# Substitutions in a minibinder against a bacterial methyltransferase domain protein

The starting design is a helical minibinder of 68 residues that sits against loops and strands of its target, a bacterial methyltransferase type 11 domain-containing protein. All structures and binding outcomes here are computed predictions, and none was measured in an assay.

Target sequence: MTGKLHWEQIYGTKAPDSVSWYAPHLVESLGYIEKTGAPKSAAILDVGGGESTLVDDLLNAGYDNVAVLDLSETALQVSKRRLGSRADGVRWLAADVLRHSFTPHSIDVWHDRAVFHFLTSSADRDAYVQQVLRTLKPGGHCIVGTFGPAGPERCSGLPVQRYDAGDLHGEFGGRFQLLEHSVSTHITPWGSEQQFVYCYCRLEH

Starting design: SAAEEIKKVFQQPAFDGPDEMRKYVSKELSKRFGVSEKEVLELAKSLNAKNPKFLKNFTKAFLKKFLN

Modelled complex:
């Protein structure tokens, strides 16, 4: 559970819209999820989606089988309060993605923005990929967004691993077909730029 | 350029809030430009950090106050 106390403090003391990674809408993420062609009943997991606005956009788009996983219960509570009664239709998982006992082959879409890049050891990255392989259905989609090569080297005082698309896809390996990749500029609340790289992949059948 | 150096200082860490950002940039810009850390911090505090134009406005004010 490395980093849980850190993230509990951050989400317990900072306004949700004041952190540098805040976006009022995750346009790239929603776009890729829609691009999967998955039905609205598809099982979607948002890894590290704590107080993220992606769940709001998914519900508005009609997706009705959404799970949000985060280390921080406090971050999940922020989203629950924001959604009100709509939160009852979402599965909220206060868990470590590396250690959680997922039901095998139960997820159609695995989404991660800005969580994978905190995994600076190869052992943790390998464990993460094994979780995806166990949990994602064959033919399911994996969408991962990290800081790009021009992005920050640290986030919230913690080191991150930056990736171009080839390196990011390379961490997942040949069982994942890279369907599309993109570079995106995120603008922080105070106007500075953070480069993101997205890989949109499909797990082999 | 000085403006590019200021931009780079804001880009290195991904900050978890405006207070962390202001403390970091005031220290770094004080070191890089040889100006008062306290005065840089006060300048950063005088501007709204939830304004997407903050970096542009701060950069303009910094150059005017300390480098002109």
């Amino acid at each position: 559970m490395t980093g849980k106390l850190h993230w509990e403090q951050i989400y317990g003391t900072k306004a949700p819209d004041s952190v540098s990674w805040y976006a009022p809408h995750l346009v790239e993420s929603l776009g890729y999820i829609e691009k999967t062609g998955a039905p609205k009943s598809a099982a979607i997991l948002d890894v590290g989606g704590g107080e993220s606005t992606l769940v709001d956009d998914l519900l508005n788009a009609g997706y009705d089988n959404v799970a949000v996983l985060d280390l921080s219960e406090t971050a999940l509570q922020v989203s629950k309060r924001r959604l009100g009664s709509r939160a009852d239709g979402v599965r909220w998982l206060a868990a470590d993605v590396l250690r959680h006992s997922f039901t095998p082959h139960s997820i159609d879409v695995w989404h991660d923005r800005a969580v994978f890049h905190f995994l600076t050891s190869s052992a943790d990255r390998d464990a993460y990929v094994q979780q995806v392989l166990r949990t994602l259905k064959p033919g399911g989609h994996c969408i991962v967004g990290t800081f790009g090569p021009a992005g920050p080297e640290r986030c919230s005082g913690l080191p991150v691993q930056r990736y171009d698309a080839g390196d990011l896809h390379g961490e997942f390996g040949g069982r994942f077909q890279l369907l599309e990749h993109s570079v995106s500029t995120h603008i922080t609340p105070w106007g500075s730029e953070q480069q993101f790289v997205y890989c949109y992949c499909r797990l082999e059948h | 350029s000085a403006a590019e150096e200021i931009k780079k200082v804001f880009q290195q860490p991904a900050f978890d809030g405006p207070d962390e950002m202001r403390k970091y940039v005031s220290k770094e810009l004080s070191k890089r430009f040889g100006v008062s850390e306290k005065e840089v911090l006060e300048l950063a505090k005088s501007l709204n950090a939830k304004n997407p134009k903050f970096l542009k406005n701060f950069t303009k004010a910094f150059l005017k106050k300390f480098l002109n």

The loop after the binder's first helix lies along the target. Binder A14 nestles against target F147, P152 and C155, and its backbone hydrogen-bonds to those of R154 and S156. Binder F15 bonds through its backbone to target S20. Binder D16 touches target I10 and W21, hydrogen-bonds to S156 and forms a salt bridge with K14.

Target W190 meets binder F15, P18, M21 and F54, and shares a backbone hydrogen bond with binder L55. Salt bridges also join binder K7 to target E193 and binder K50 to target D17.

Each trial makes a substitution in the parent sequence, meaning the best binder design so far, and is compared with it.

Trial 1. K50F gives a poorer predicted binder. The loop lysine pairs with target D17 and rests against target S18, whereas phenylalanine keeps only the S18 contact. An uncharged ring cannot form the salt bridge, which probably explains the loss.

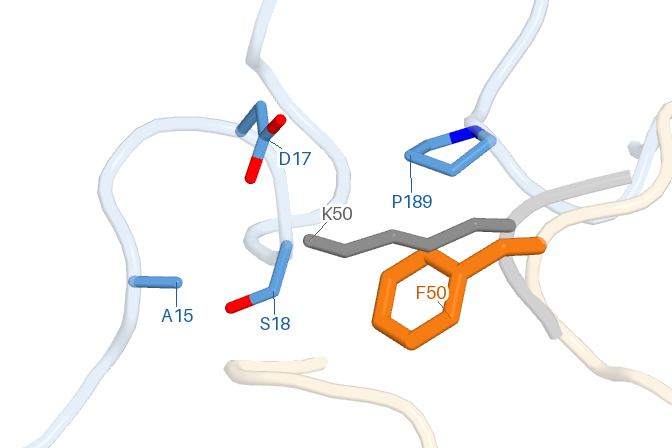
K50F near target D17 and S18, with the old side chain in gray, the new one in orange and target residues in blue. The close-ups each come from a single predicted structure, whose polar contacts are dashed; the description keeps to bonds found in a majority of the models.

Trial 2. Q11E ranks higher and joins the parent sequence. The glutamine, in helix 1, only grazes target P152 and E193. Glutamate brings a negative charge close to that of E193, which would ordinarily be unfavorable, so the contacts do not explain the gain.

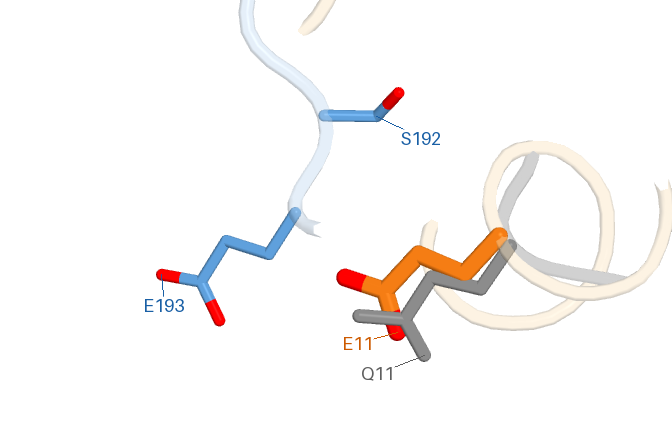
Q11E beside target S192 and E193.

Trial 3. With L55H, predicted binding is reduced. Histidine at this helix 4 position keeps leucine's backbone bond to target W190 and its contact with G191, but no longer lies against S192. Binder P18 also loses touch with target W190. The rigid, polar ring may fit this surface less well, and a new salt bridge from binder E20 to target K14 evidently does not compensate.

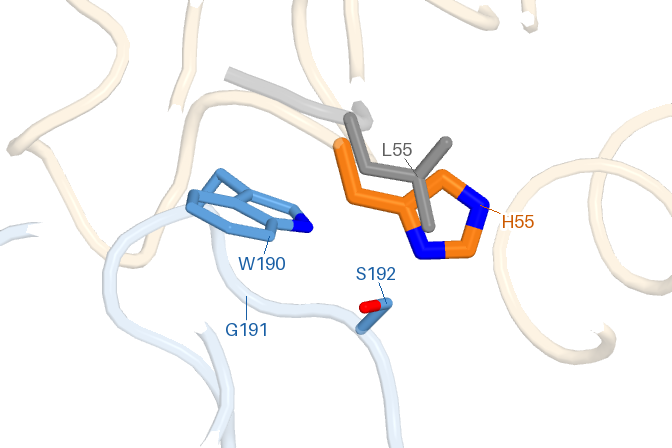
L55H with target W190, G191 and S192.

Trial 4. E11R lowers predicted affinity. Arginine replaces the like-charge pairing with a salt bridge to target E193, but binder K7 loses its own bridge to that residue. The two positive side chains may compete for one partner, so a new contact need not be a net gain. Binder E20 again pairs with target K14.

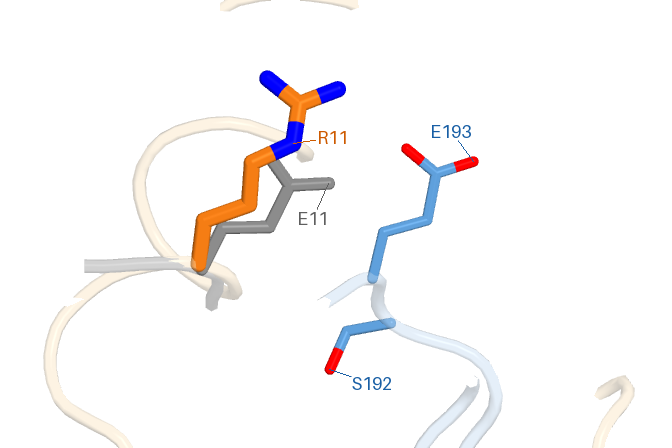
E11R next to target S192 and E193.

Trial 5. K7D ranks lower. Lysine reaches from helix 1 to form a salt bridge with target E193, while the short, negative aspartate makes no lasting contact with the target. Together with trial 4, this suggests that the lysine's bridge is worth keeping.

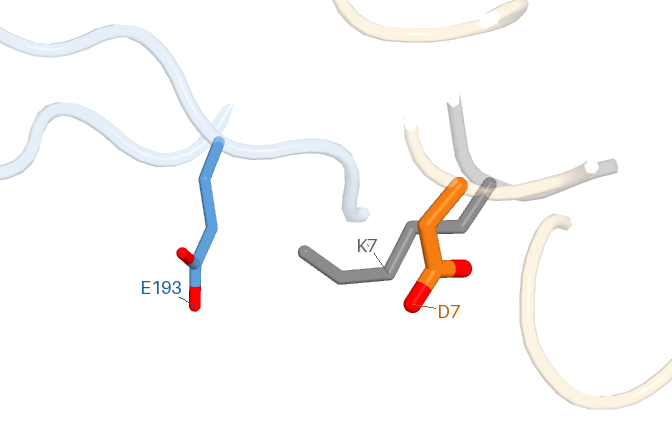
K7D and target E193.

Trial 6. A14G makes a far poorer predicted binder. Alanine sets its methyl group against target F147, P152 and C155, but the glycine variant cannot be placed reliably on the target. Removing the methyl probably costs nonpolar contact and loosens the backbone that bonds to target R154 and S156.

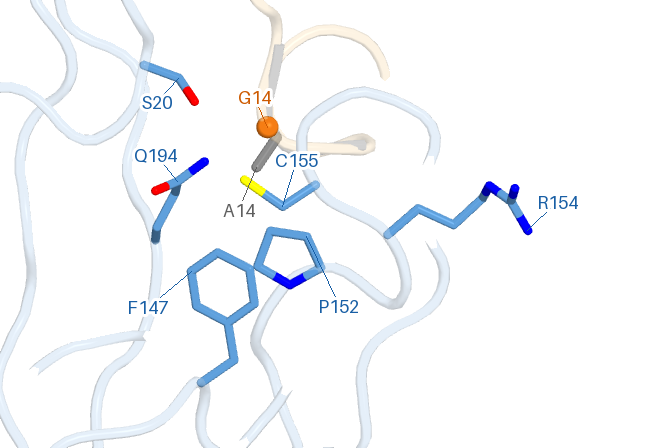
A14G among target F147, P152, R154 and C155.

Trial 7. Predicted affinity is lower with F15I. The backbone bonds to target S20 survive, but isoleucine lacks phenylalanine's contact with target W190, perhaps because the branched side chain has less reach. Elsewhere, target K14 trades binder D16 for binder E20 as its partner, and the backbone of binder F10 gains a hydrogen bond to target S192.

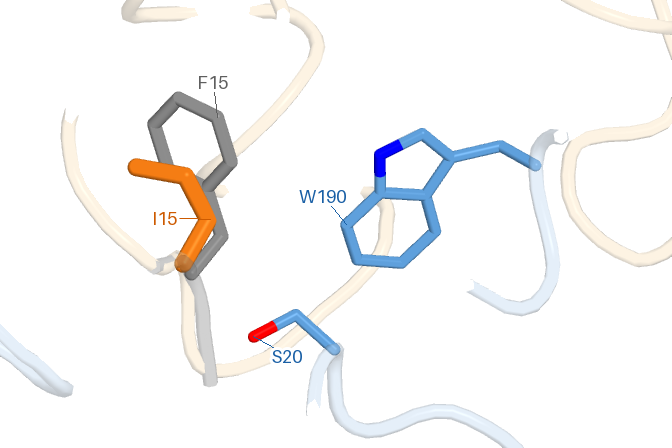
F15I with target S20 and W190.

Trial 8. A14L ranks far lower. As with glycine, no dependable bound arrangement emerges, so there are no new contacts to inspect. Leucine is probably too bulky for the space that alanine occupies by target F147, P152 and C155. The site appears sensitive to size in both directions.

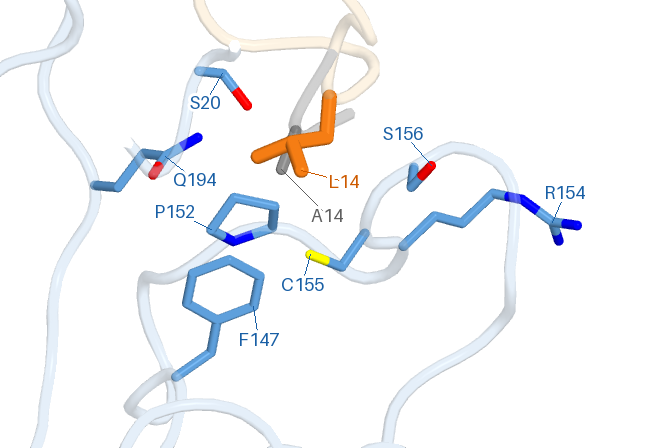
A14L among target F147, P152, C155 and S156.

Trial 9. E11N improves predicted binding, and N11 replaces E11 in the parent sequence. Where glutamate faces a like charge, asparagine lies against target E193 and hydrogen-bonds to its backbone. A short, neutral amide seems to suit this spot, engaging E193 while leaving its charged group available to binder K7.

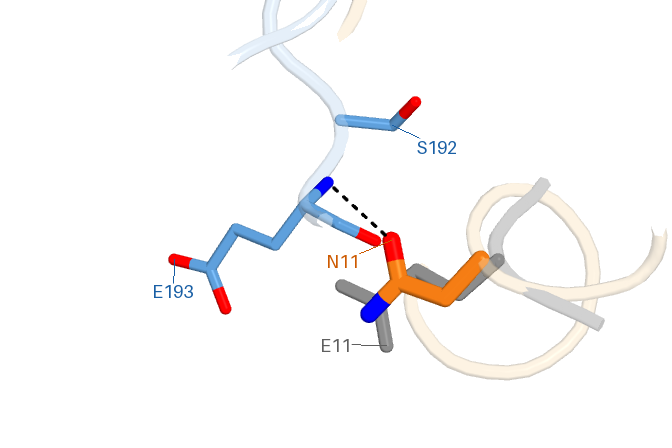
E11N alongside target S192 and E193.

Trial 10. P13E yields a better predicted binder and is carried forward with N11. Both proline and glutamate lean on target R154, so the contact changes lie elsewhere. Binder Q12 gives up touching target P152 and bonding through its side chain to the backbones of G151 and E153, and instead forms a backbone-to-backbone hydrogen bond with E153. Binder E20 gains a salt bridge to target K14. Removing proline's rigid ring may let the loop settle more favorably.

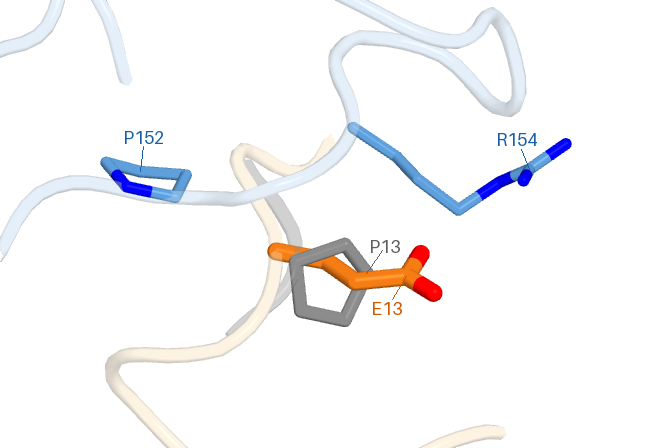
P13E near target P152 and R154.

Trial 11. Predicted binding is greatly reduced by N51F. In this binder loop, asparagine and phenylalanine alike make only glancing contact with target P189 and W190. Binder D16 regains a bridge to target K14, and binder K50 a contact with target S18. None of this explains so large a drop, although asparagine might help shape the binder's own loop.

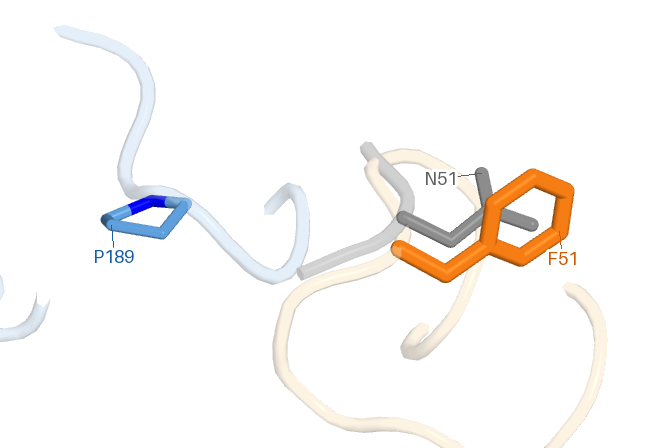
N51F beside target P189.

Trial 12. With D16L, predicted affinity is much lower. Leucine still touches target I10, W21 and S156, but cannot make aspartate's hydrogen bond to S156. The bridge from binder E20 to target K14 disappears too. Despite its nonpolar neighbors, this position appears to need a polar group, perhaps a negative one.

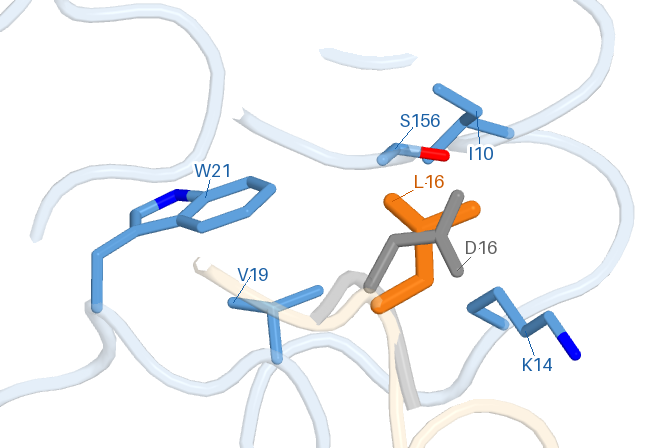
D16L with target I10, K14, W21 and S156.

Trial 13. F15Q leaves predicted binding essentially unchanged, and the parent sequence keeps F15. Glutamine preserves the backbone bonds to target S20 and, unlike isoleucine, the contact with target W190, though binder D16 no longer touches target W21. An aromatic ring therefore seems dispensable here.

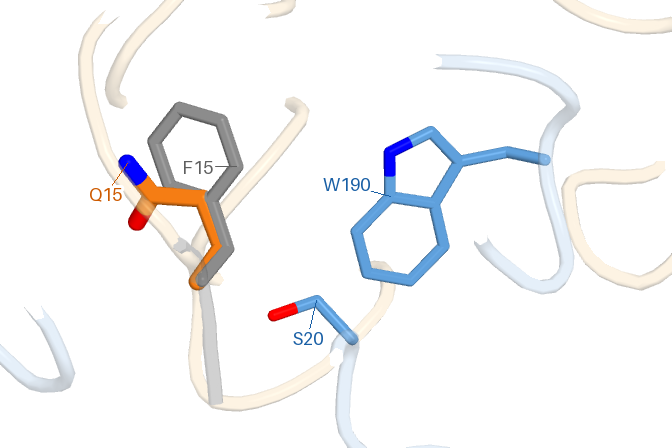
F15Q near target S20 and W190.

Trial 14. F15Y is a poorer predicted binder than the parent sequence. Tyrosine makes the same contacts as phenylalanine with target S20 and W190, so they offer no explanation. The added hydroxyl may be awkward to accommodate, and reaching W190 is evidently not the only requirement.

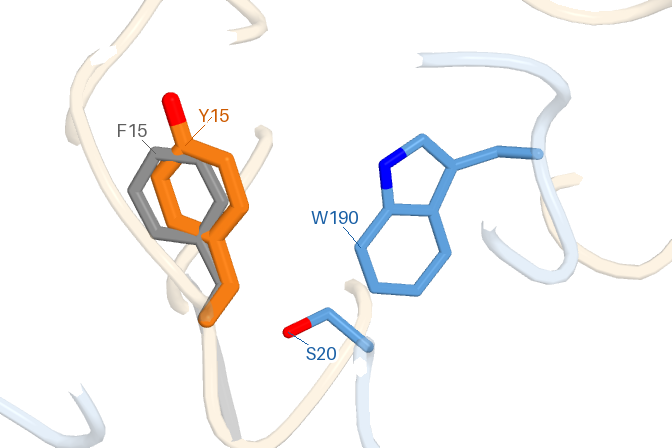
F15Y beside target S20 and W190.

Trial 15. L55T ranks about level with the parent sequence, which retains L55. Threonine keeps the backbone bond to target W190 and the contact with G191. It loses leucine's packing against target S192 but adds hydrogen bonds to the backbones of W190 and S192. These may offset the lost packing, a compensation that histidine lacks.

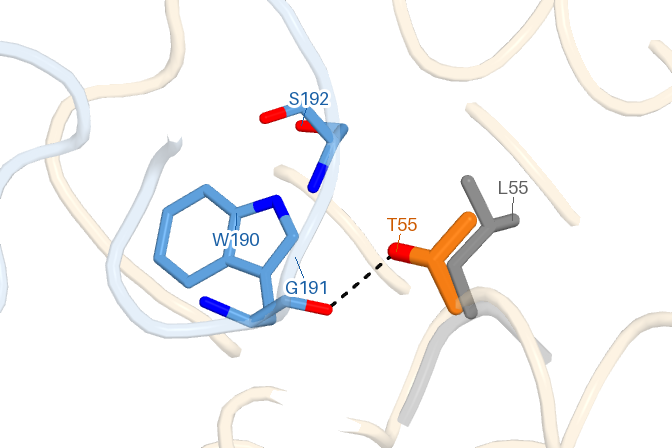
L55T alongside target W190, G191 and S192.

Trial 16. Predicted affinity is about the same with E13N, so E13 stays. Glutamate rests on target R154, whereas asparagine only brushes it and P152. Target K14 switches from binder E20 to binder D16. This suggests that the gain in trial 10 owes more to removing proline than to adding a negative charge.

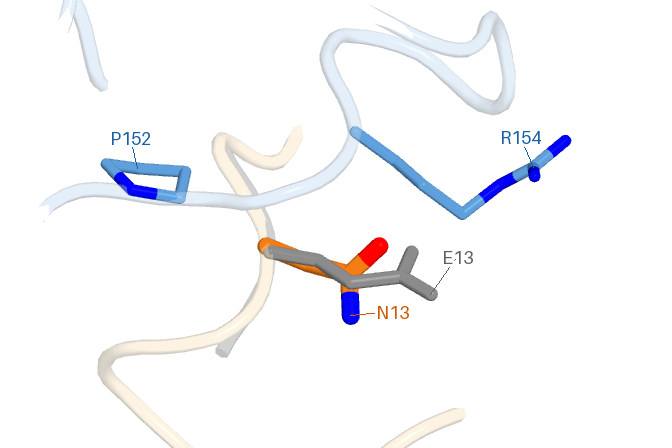
E13N with target P152 and R154.

The best design overall is Q11N+P13E, reached in trial 10. It ranks far higher than the starting design, and its interface is predicted with confidence.

Final design: SAAEEIKKVFNQEAFDGPDEMRKYVSKELSKRFGVSEKEVLELAKSLNAKNPKFLKNFTKAFLKKFLN

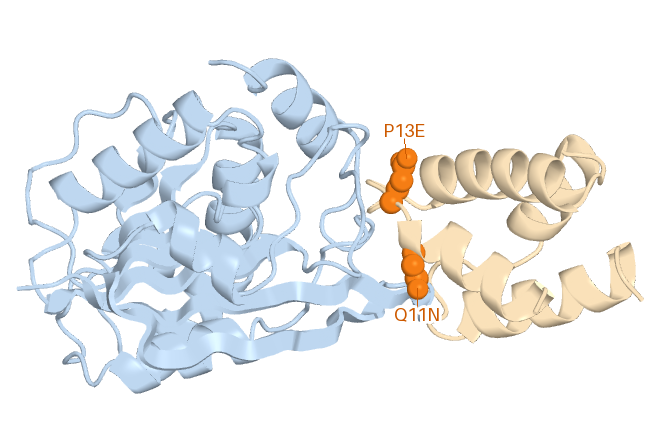
The final complex, with the target in pale blue, the binder in pale orange and the Q11N+P13E side chains as orange spheres.

The predictions favor a binder whose residues 12 to 16 follow the target closely, with backbone hydrogen bonds to target E153, R154, S156 and S20. Within this stretch they strongly prefer alanine at binder position 14, against target F147, P152 and C155, and aspartate at position 16, bonding to target S156. Binder position 13 does better with glutamate or asparagine than with proline. Facing target E193, the favored binder pair is a positive K7 and a neutral N11.

Around target W190, the predictions accept phenylalanine or glutamine at binder position 15 and leucine or threonine at 55. Binder P18, M21 and F54 supply further nonpolar contact there, though no trial tests them. The binder changes they disfavor most are glycine or leucine at 14, leucine at 16 and phenylalanine at 51. They also argue against aspartate at 7, arginine at 11, isoleucine or tyrosine at 15, phenylalanine at 50 and histidine at 55.